# Substitutions in a minibinder against a Prevotella DUF3244 protein

The binder covered an exposed strand edge and the neighboring, largely acidic surface of a DUF3244 domain-containing protein from Prevotella. All structures and binding effects described here were computed, not measured.

Target sequence: MEKKPQVSISVDKNGVATFKFTDLEANCIVNEFRPSVKTNDGEIAIVLIPYTPDPTMEADCYCRYDVSFKLSNVPSGKYCMKIYESDYYGKYDTTHPSYEGLVLFAPNKTFEFDL

Starting binder, 94 residues: VTVRRRRPYEGPGSYLIGKAISVVRRIREVLRKLKKNPGDKELKAELARYIKEFRELRAELLKYGESRILRRIERHLRMLLRVYYGIDYDFEKQ

In silico complex, binder last:
Amino acid sequence: MEKKPQVSISVDKNGVATFKFTDLEANCIVNEFRPSVKTNDGEIAIVLIPYTPDPTMEADCYCRYDVSFKLSNVPSGKYCMKIYESDYYGKYDTTHPSYEGLVLFAPNKTFEFDL
Amino acid sequence: VTVRRRRPYEGPGSYLIGKAISVVRRIREVLRKLKKNPGDKELKAELARYIKEFRELRAELLKYGESRILRRIERHLRMLLRVYYGIDYDFEKQ
């Protein structure tokens, strides 16, 4: 049975959210992920953009990555959160997110889910 | 942002997974050329051949059971075709 990538979101007492992705699968040429976050009324959209200096040098394998970043200045409340995984140029399919769910952003809250 | 790389898992069909990744890479190259020359019949034929090759590899890989890696490769290919060629491709249908 294959182990699914997992996401953990921990909001500290000051409202700063730490996102941790465990075992995220991507081409082995990737050396960095760059999150792009958009917050609208009741929605949070996160686009994970993989980075490599030269996309033409892609490997014939996928690797597992642990990715972490922080997000501040999100007002407390319930959000429909969507997570997208883009190509190297930030393009993605808006109709097929990797994750979609309701989340409560509030101080001292933690959520975990499979991606 | 913190990123830690881990080694890929090896398992049944790992060779075929590598070939599937390579085919998707070649599809991306063809799609890039088609953006520059959208009416090129030779490029469209090449794209069709690579998509067929992917479907064949997918069929072989499914013999090993459900594969999360295969589903991620499929999602990527579907995204490329929708974003750069404007089609919704259904790998469950011929």

The binder's N-terminal strand paired with target R64, D66 and S68. Helix 1 lay against the target loop spanning E58 to Y62, and helix 3 reached from target E25 to D87 and K91. Substitutions refer to the binder, and each variant was compared with the parent sequence, the best design up to that point.

## R25E/R68Y

According to the structural model, R25E/R68Y decreased binding. In helix 1, R25 had formed a salt bridge with target D60; the glutamate hydrogen-bonded to target N27 but sat near the like-charged E58. In helix 3, Y68 added contacts with target E2 but lost the salt bridge to E25. Removing positive charge from an acidic surface was a plausible cause.

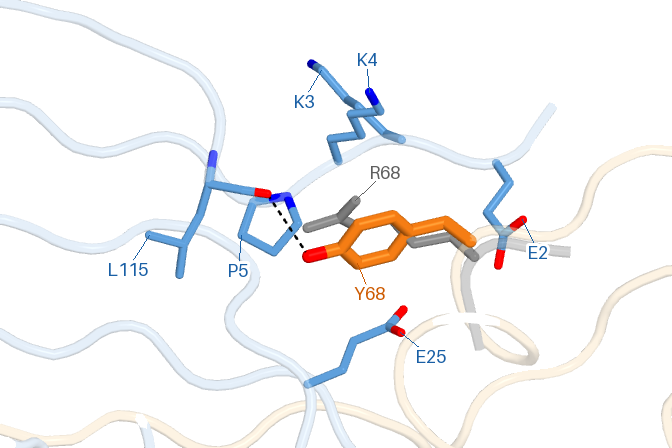
R68Y near target E2, K4, P5 and E25, with the old side chain gray, the new one orange and target residues blue. The close-ups each come from a single predicted structure, whose polar contacts are dashed; the description keeps to bonds found in a majority of the models.

## R5V/R6S

The binder carrying R5V/R6S was predicted to roughly match the parent sequence, which was retained. On the strand, R5 had hydrogen-bonded to the backbone of target C28 and V30, and R6 had formed salt bridges with target D23 and D66. Their smaller replacements only grazed the target, so the contacts did not explain the tolerance.

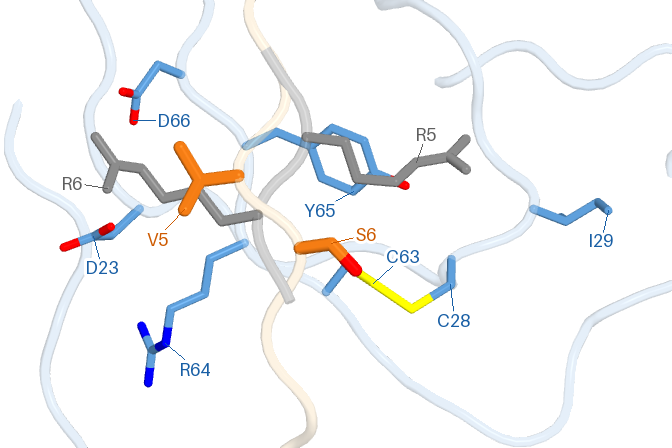
R5V/R6S near target D23, C28, R64 and D66.

## I69W/M79A

Given I69W/M79A, the binder was expected to bind far worse, and no reliable complex emerged. In helix 3, I69 had rested against target E25, and M79 against D87 and Y92. Tryptophan may have crowded one site, or alanine left the other underfilled.

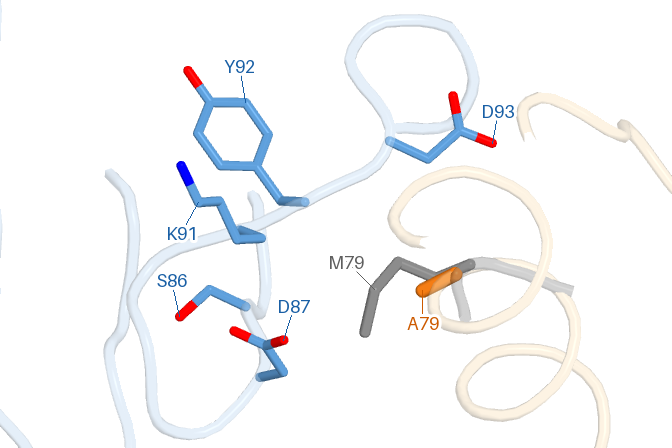
M79A, overlaid on the earlier pose, near target D87, K91 and Y92.

## R25K/R26K

In the model, R25K/R26K increased binding, and this variant became the parent sequence. K25 kept the salt bridge to target D60 but lost the hydrogen bond to the E58 backbone. Neighboring position 26 made no stable contact with either side chain. Preserving charge suited the acidic loop, although the contacts did not account for a gain.

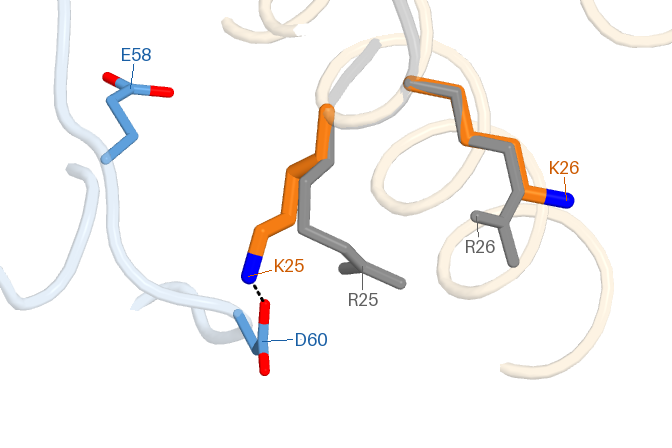
R25K/R26K near target E58 and D60, with the old binder overlaid on the new pose.

## R4L/L80I

The R4L/L80I variant was predicted to underperform the parent sequence. L4 preserved the strand's backbone pairing with target D66, but I80 in helix 3 lost the leucine's contact with target T56. The pose shifted, and binder R28 lost its contacts with target T56 and M57. Poorer packing on this loop may have contributed.

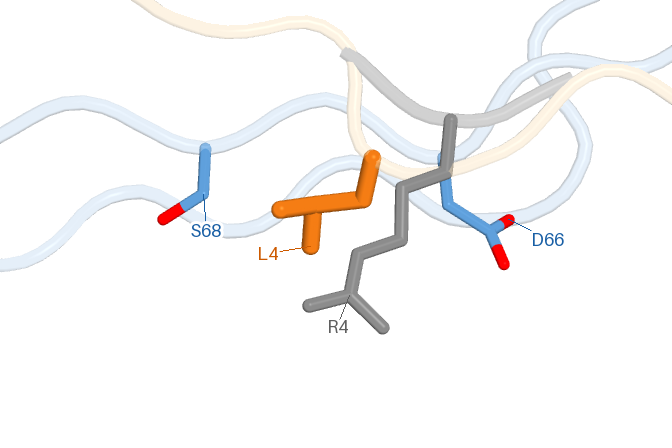
R4L near target D66 and S68.

## V1L/Y84V

With V1L/Y84V, the binder was expected to bind worse. The terminal V1 had packed against target P35 and F69, and Y84 in helix 3 against target T56. Both replacements made only marginal contact, and new hydrogen bonds along the strand apparently did not compensate.

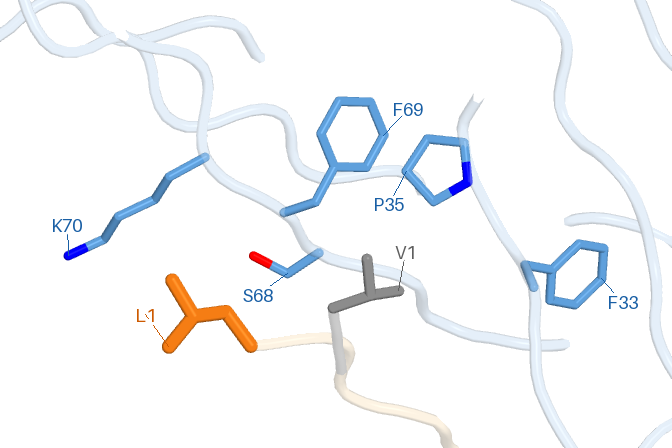
V1L near target P35, S68 and F69.

## E29D/A48R

The model indicated that E29D/A48R increased binding, and both substitutions were carried forward. Neither position, in helices 1 and 2 respectively, contacted the target steadily before or after. Binder R32 gained a hydrogen bond to target T56 as R28 lost one. The benefit may have been indirect, perhaps from added positive charge.

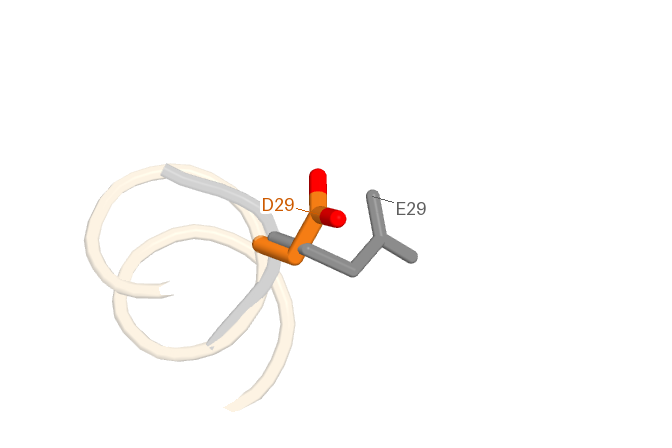
E29D, with no target residue close enough to be drawn.

## R7E/H76N

The binder carrying R7E/H76N fell short of the parent sequence in predicted binding. R7 had formed a salt bridge with target D23 and paired with the R64 backbone; E7 instead formed a salt bridge with R64. In helix 3, N76 exchanged packing on target E58 and Y88 for a hydrogen bond to Y62. The pose moved and binder K25 lost target D60, suggesting that the new polar contacts were a poor trade.

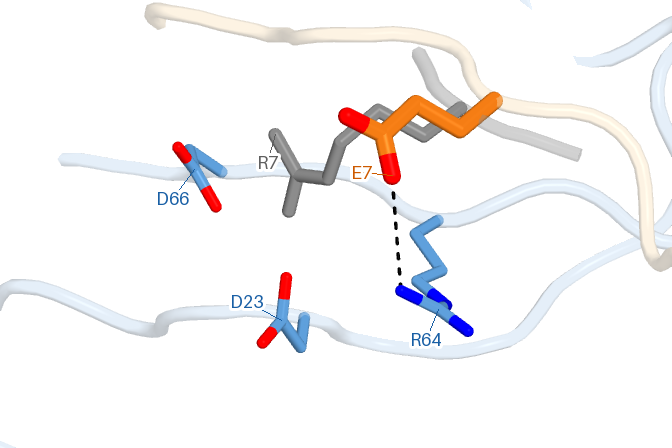
R7E near target D23, R64 and D66.

## R4Y/R28E

Given R4Y/R28E, the binder was expected to bind far worse, with no dependable docking position. R4 had paired with the backbone of target D66, and R28 in helix 1 had lain against target M57. The loss of positive charge, with a new carboxylate beside the acidic loop, could have disfavored docking.

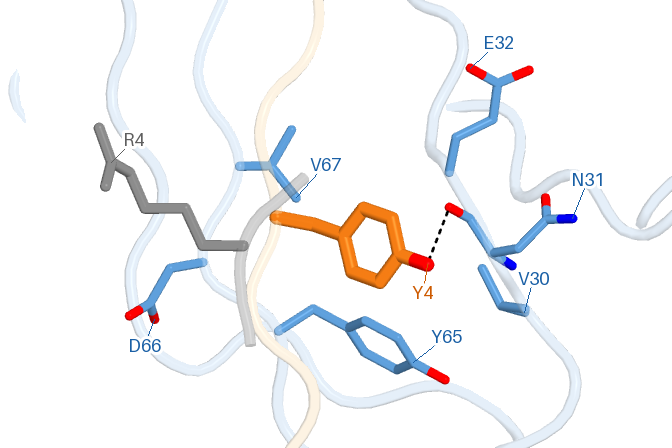
R4Y near target N31, E32, Y65 and D66.

## S67H/Y84S

According to the model, S67H/Y84S decreased binding. At opposite ends of helix 3, S67 had hydrogen-bonded to target E2 and Y84 had packed against target T56. Neither replacement held a contact. Together with the Y84V variant, this suggested that position 84 benefited from a large side chain, although neither variant isolated it.

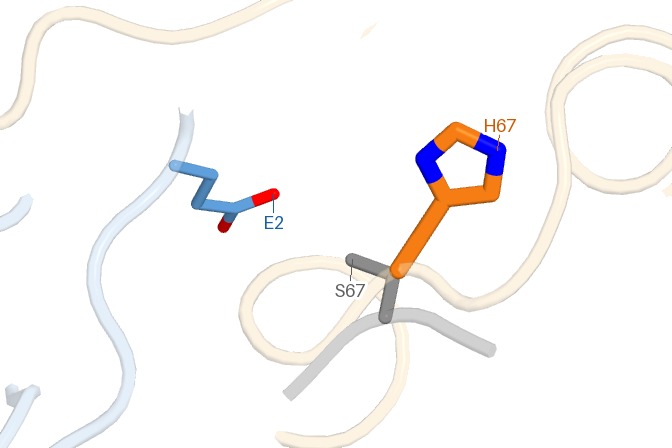
S67H near target E2.

## I21N/M79W

The I21N/M79W variant was predicted to underperform the parent sequence by a wide margin and yielded no reliable pose. I21 in helix 1 had covered target D60 and Y62, while M79 had nestled among target P55, D87, Y88 and Y89. Asparagine offered less nonpolar surface, and the rigid tryptophan may not have fitted where flexible methionine did.

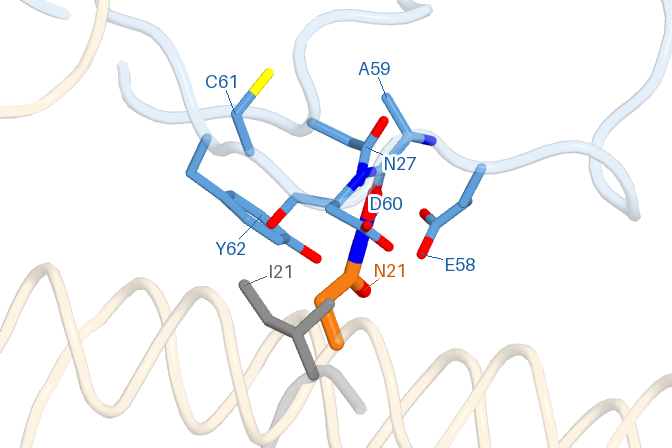
I21N near target D60, C61 and Y62.

## L70A/V83L

With L70A/V83L, the binder was expected to bind better, and this became the parent sequence. In helix 3, position 70 had no steady target contact either way, and L83 only brushed target T56 and Y89, whereas valine had packed against Y89. Binder I17 and I21 gained contacts with target Y62 and C61, respectively, so helix 1 may have settled more favorably.

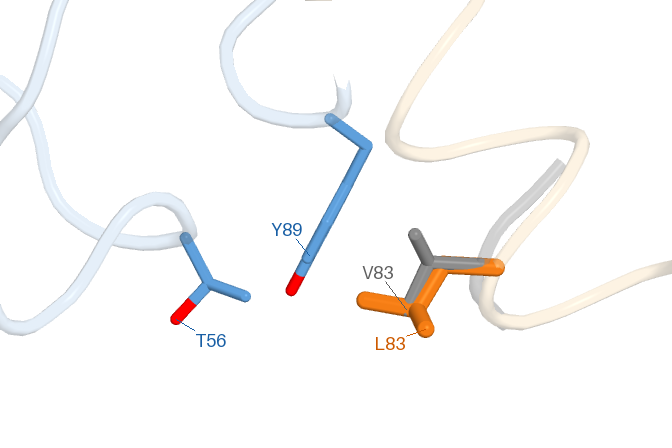
V83L near target T56 and Y89.

## I69R/R82K

In the model, I69R/R82K greatly decreased binding. R69 still touched target Y62 but lost the isoleucine's packing against E25. Farther along helix 3, K82 kept neither the salt bridge to target D87 nor the contact with K91, despite conserving charge. As with I69W, a larger residue may have fitted position 69 poorly.

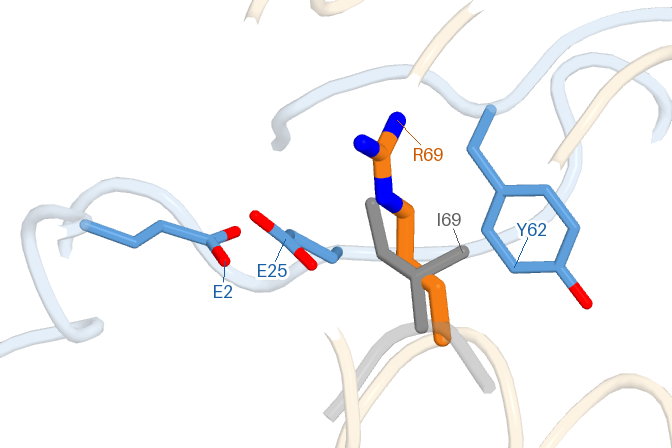
I69R near target E2, E25 and Y62.

## E66R/R68M

The binder carrying E66R/R68M was predicted to fall far below the parent sequence. In the loop before helix 3, E66 had scarcely reached target E2, whereas R66 formed salt bridges with E2 and E25. M68, however, lost the arginine's salt bridges to target E25 and E85 and its packing on P5 and L115. Relocating the charge apparently did not replace those interactions.

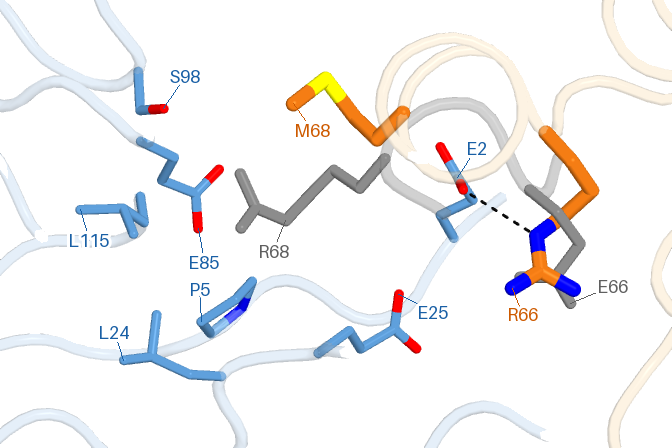
E66R/R68M near target E2, P5, E25, E85 and L115.

## S67P/R72N

Given S67P/R72N, the binder was expected to bind about as well as the parent sequence, which was kept. P67 lost the hydrogen bond to target E2. N72, also in helix 3, stayed against target Y62 but gave up the salt bridge to E85 and the hydrogen bond to the E25 backbone. These polar contacts therefore appeared dispensable here.

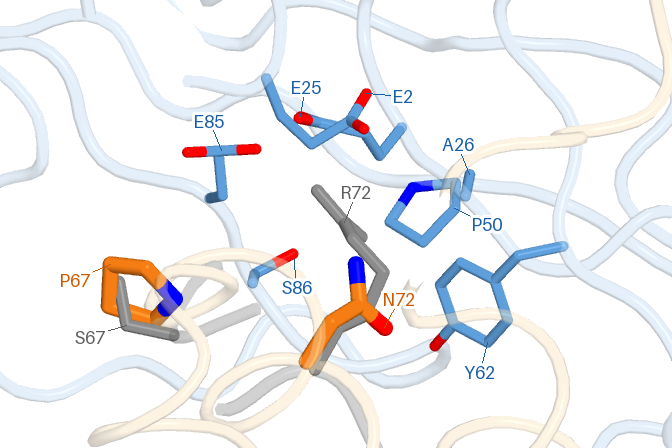
S67P/R72N near target E2, E25, Y62 and E85.

## G13A/Y64A

The model indicated that G13A/Y64A increased binding, and both substitutions were adopted. Neither position, in the loop before helix 1 and in helix 2 respectively, had a stable target contact before or after. Binder R5 gained packing against target D66, while R28 lost a hydrogen bond to target T56. These small changes did not explain the improvement.

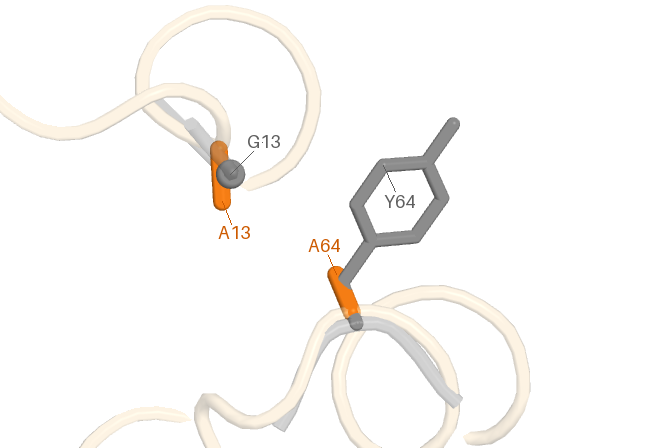
G13A/Y64A, with no target residue close enough to be drawn.

## R68S/H76R

The R68S/H76R variant roughly matched the parent sequence in predicted binding and was not adopted. S68 replaced the arginine's salt bridges and packing with a hydrogen bond to target E25. R76 left target E58, remained against Y88 and hydrogen-bonded to the S86 backbone. Arginine at 68 was thus not essential, although R76 may have offset its loss.

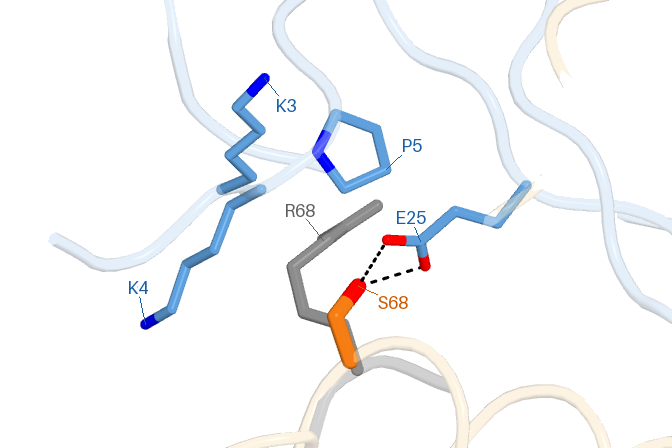
R68S near target K4, P5 and E25, with the old binder overlaid on the new pose.

## Resulting design

The best design carried G13A/R25K/R26K/E29D/A48R/Y64A/L70A/V83L. It was predicted to bind far better than the starting binder, with a confidently modelled interface.

Final sequence: VTVRRRRPYEGPASYLIGKAISVVKKIRDVLRKLKKNPGDKELKAELRRYIKEFRELRAELLKAGESRIARRIERHLRMLLRLYYGIDYDFEKQ

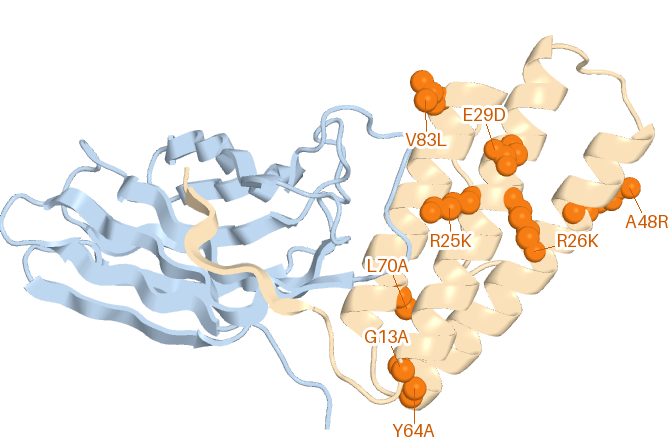
The final complex, with the target pale blue, the binder pale orange and substituted side chains as orange spheres.

## What the predictions favored

Substitutions were always made in pairs, so individual preferences remained inferences. The gains came mostly at positions with little direct contact, with the central interface residues preserved.

That interface rested on backbone pairing of binder T2, R4, R5, R7 and Y9 with target S68, D66, R64 and Y62. Around target Y62, the predictions favored nonpolar side chains, notably isoleucine at binder positions 21 and 69. They also favored methionine at 79 against target P55 and D87 to Y89, and leucine at 80 and tyrosine at 84 against target T56.

Positive charge suited the acidic surroundings: binder R7 by target D23 and D66, K25 by D60, R82 by D87, and R4 and R28 along the strand and loop. Binder R68 and R72 engaged target E25 and E85, but each was replaceable in one combination.

The predictions argued against glutamate at binder positions 7, 25 and 28, bulkier residues at 69, alanine or tryptophan at 79, asparagine at 21 and small residues at 84.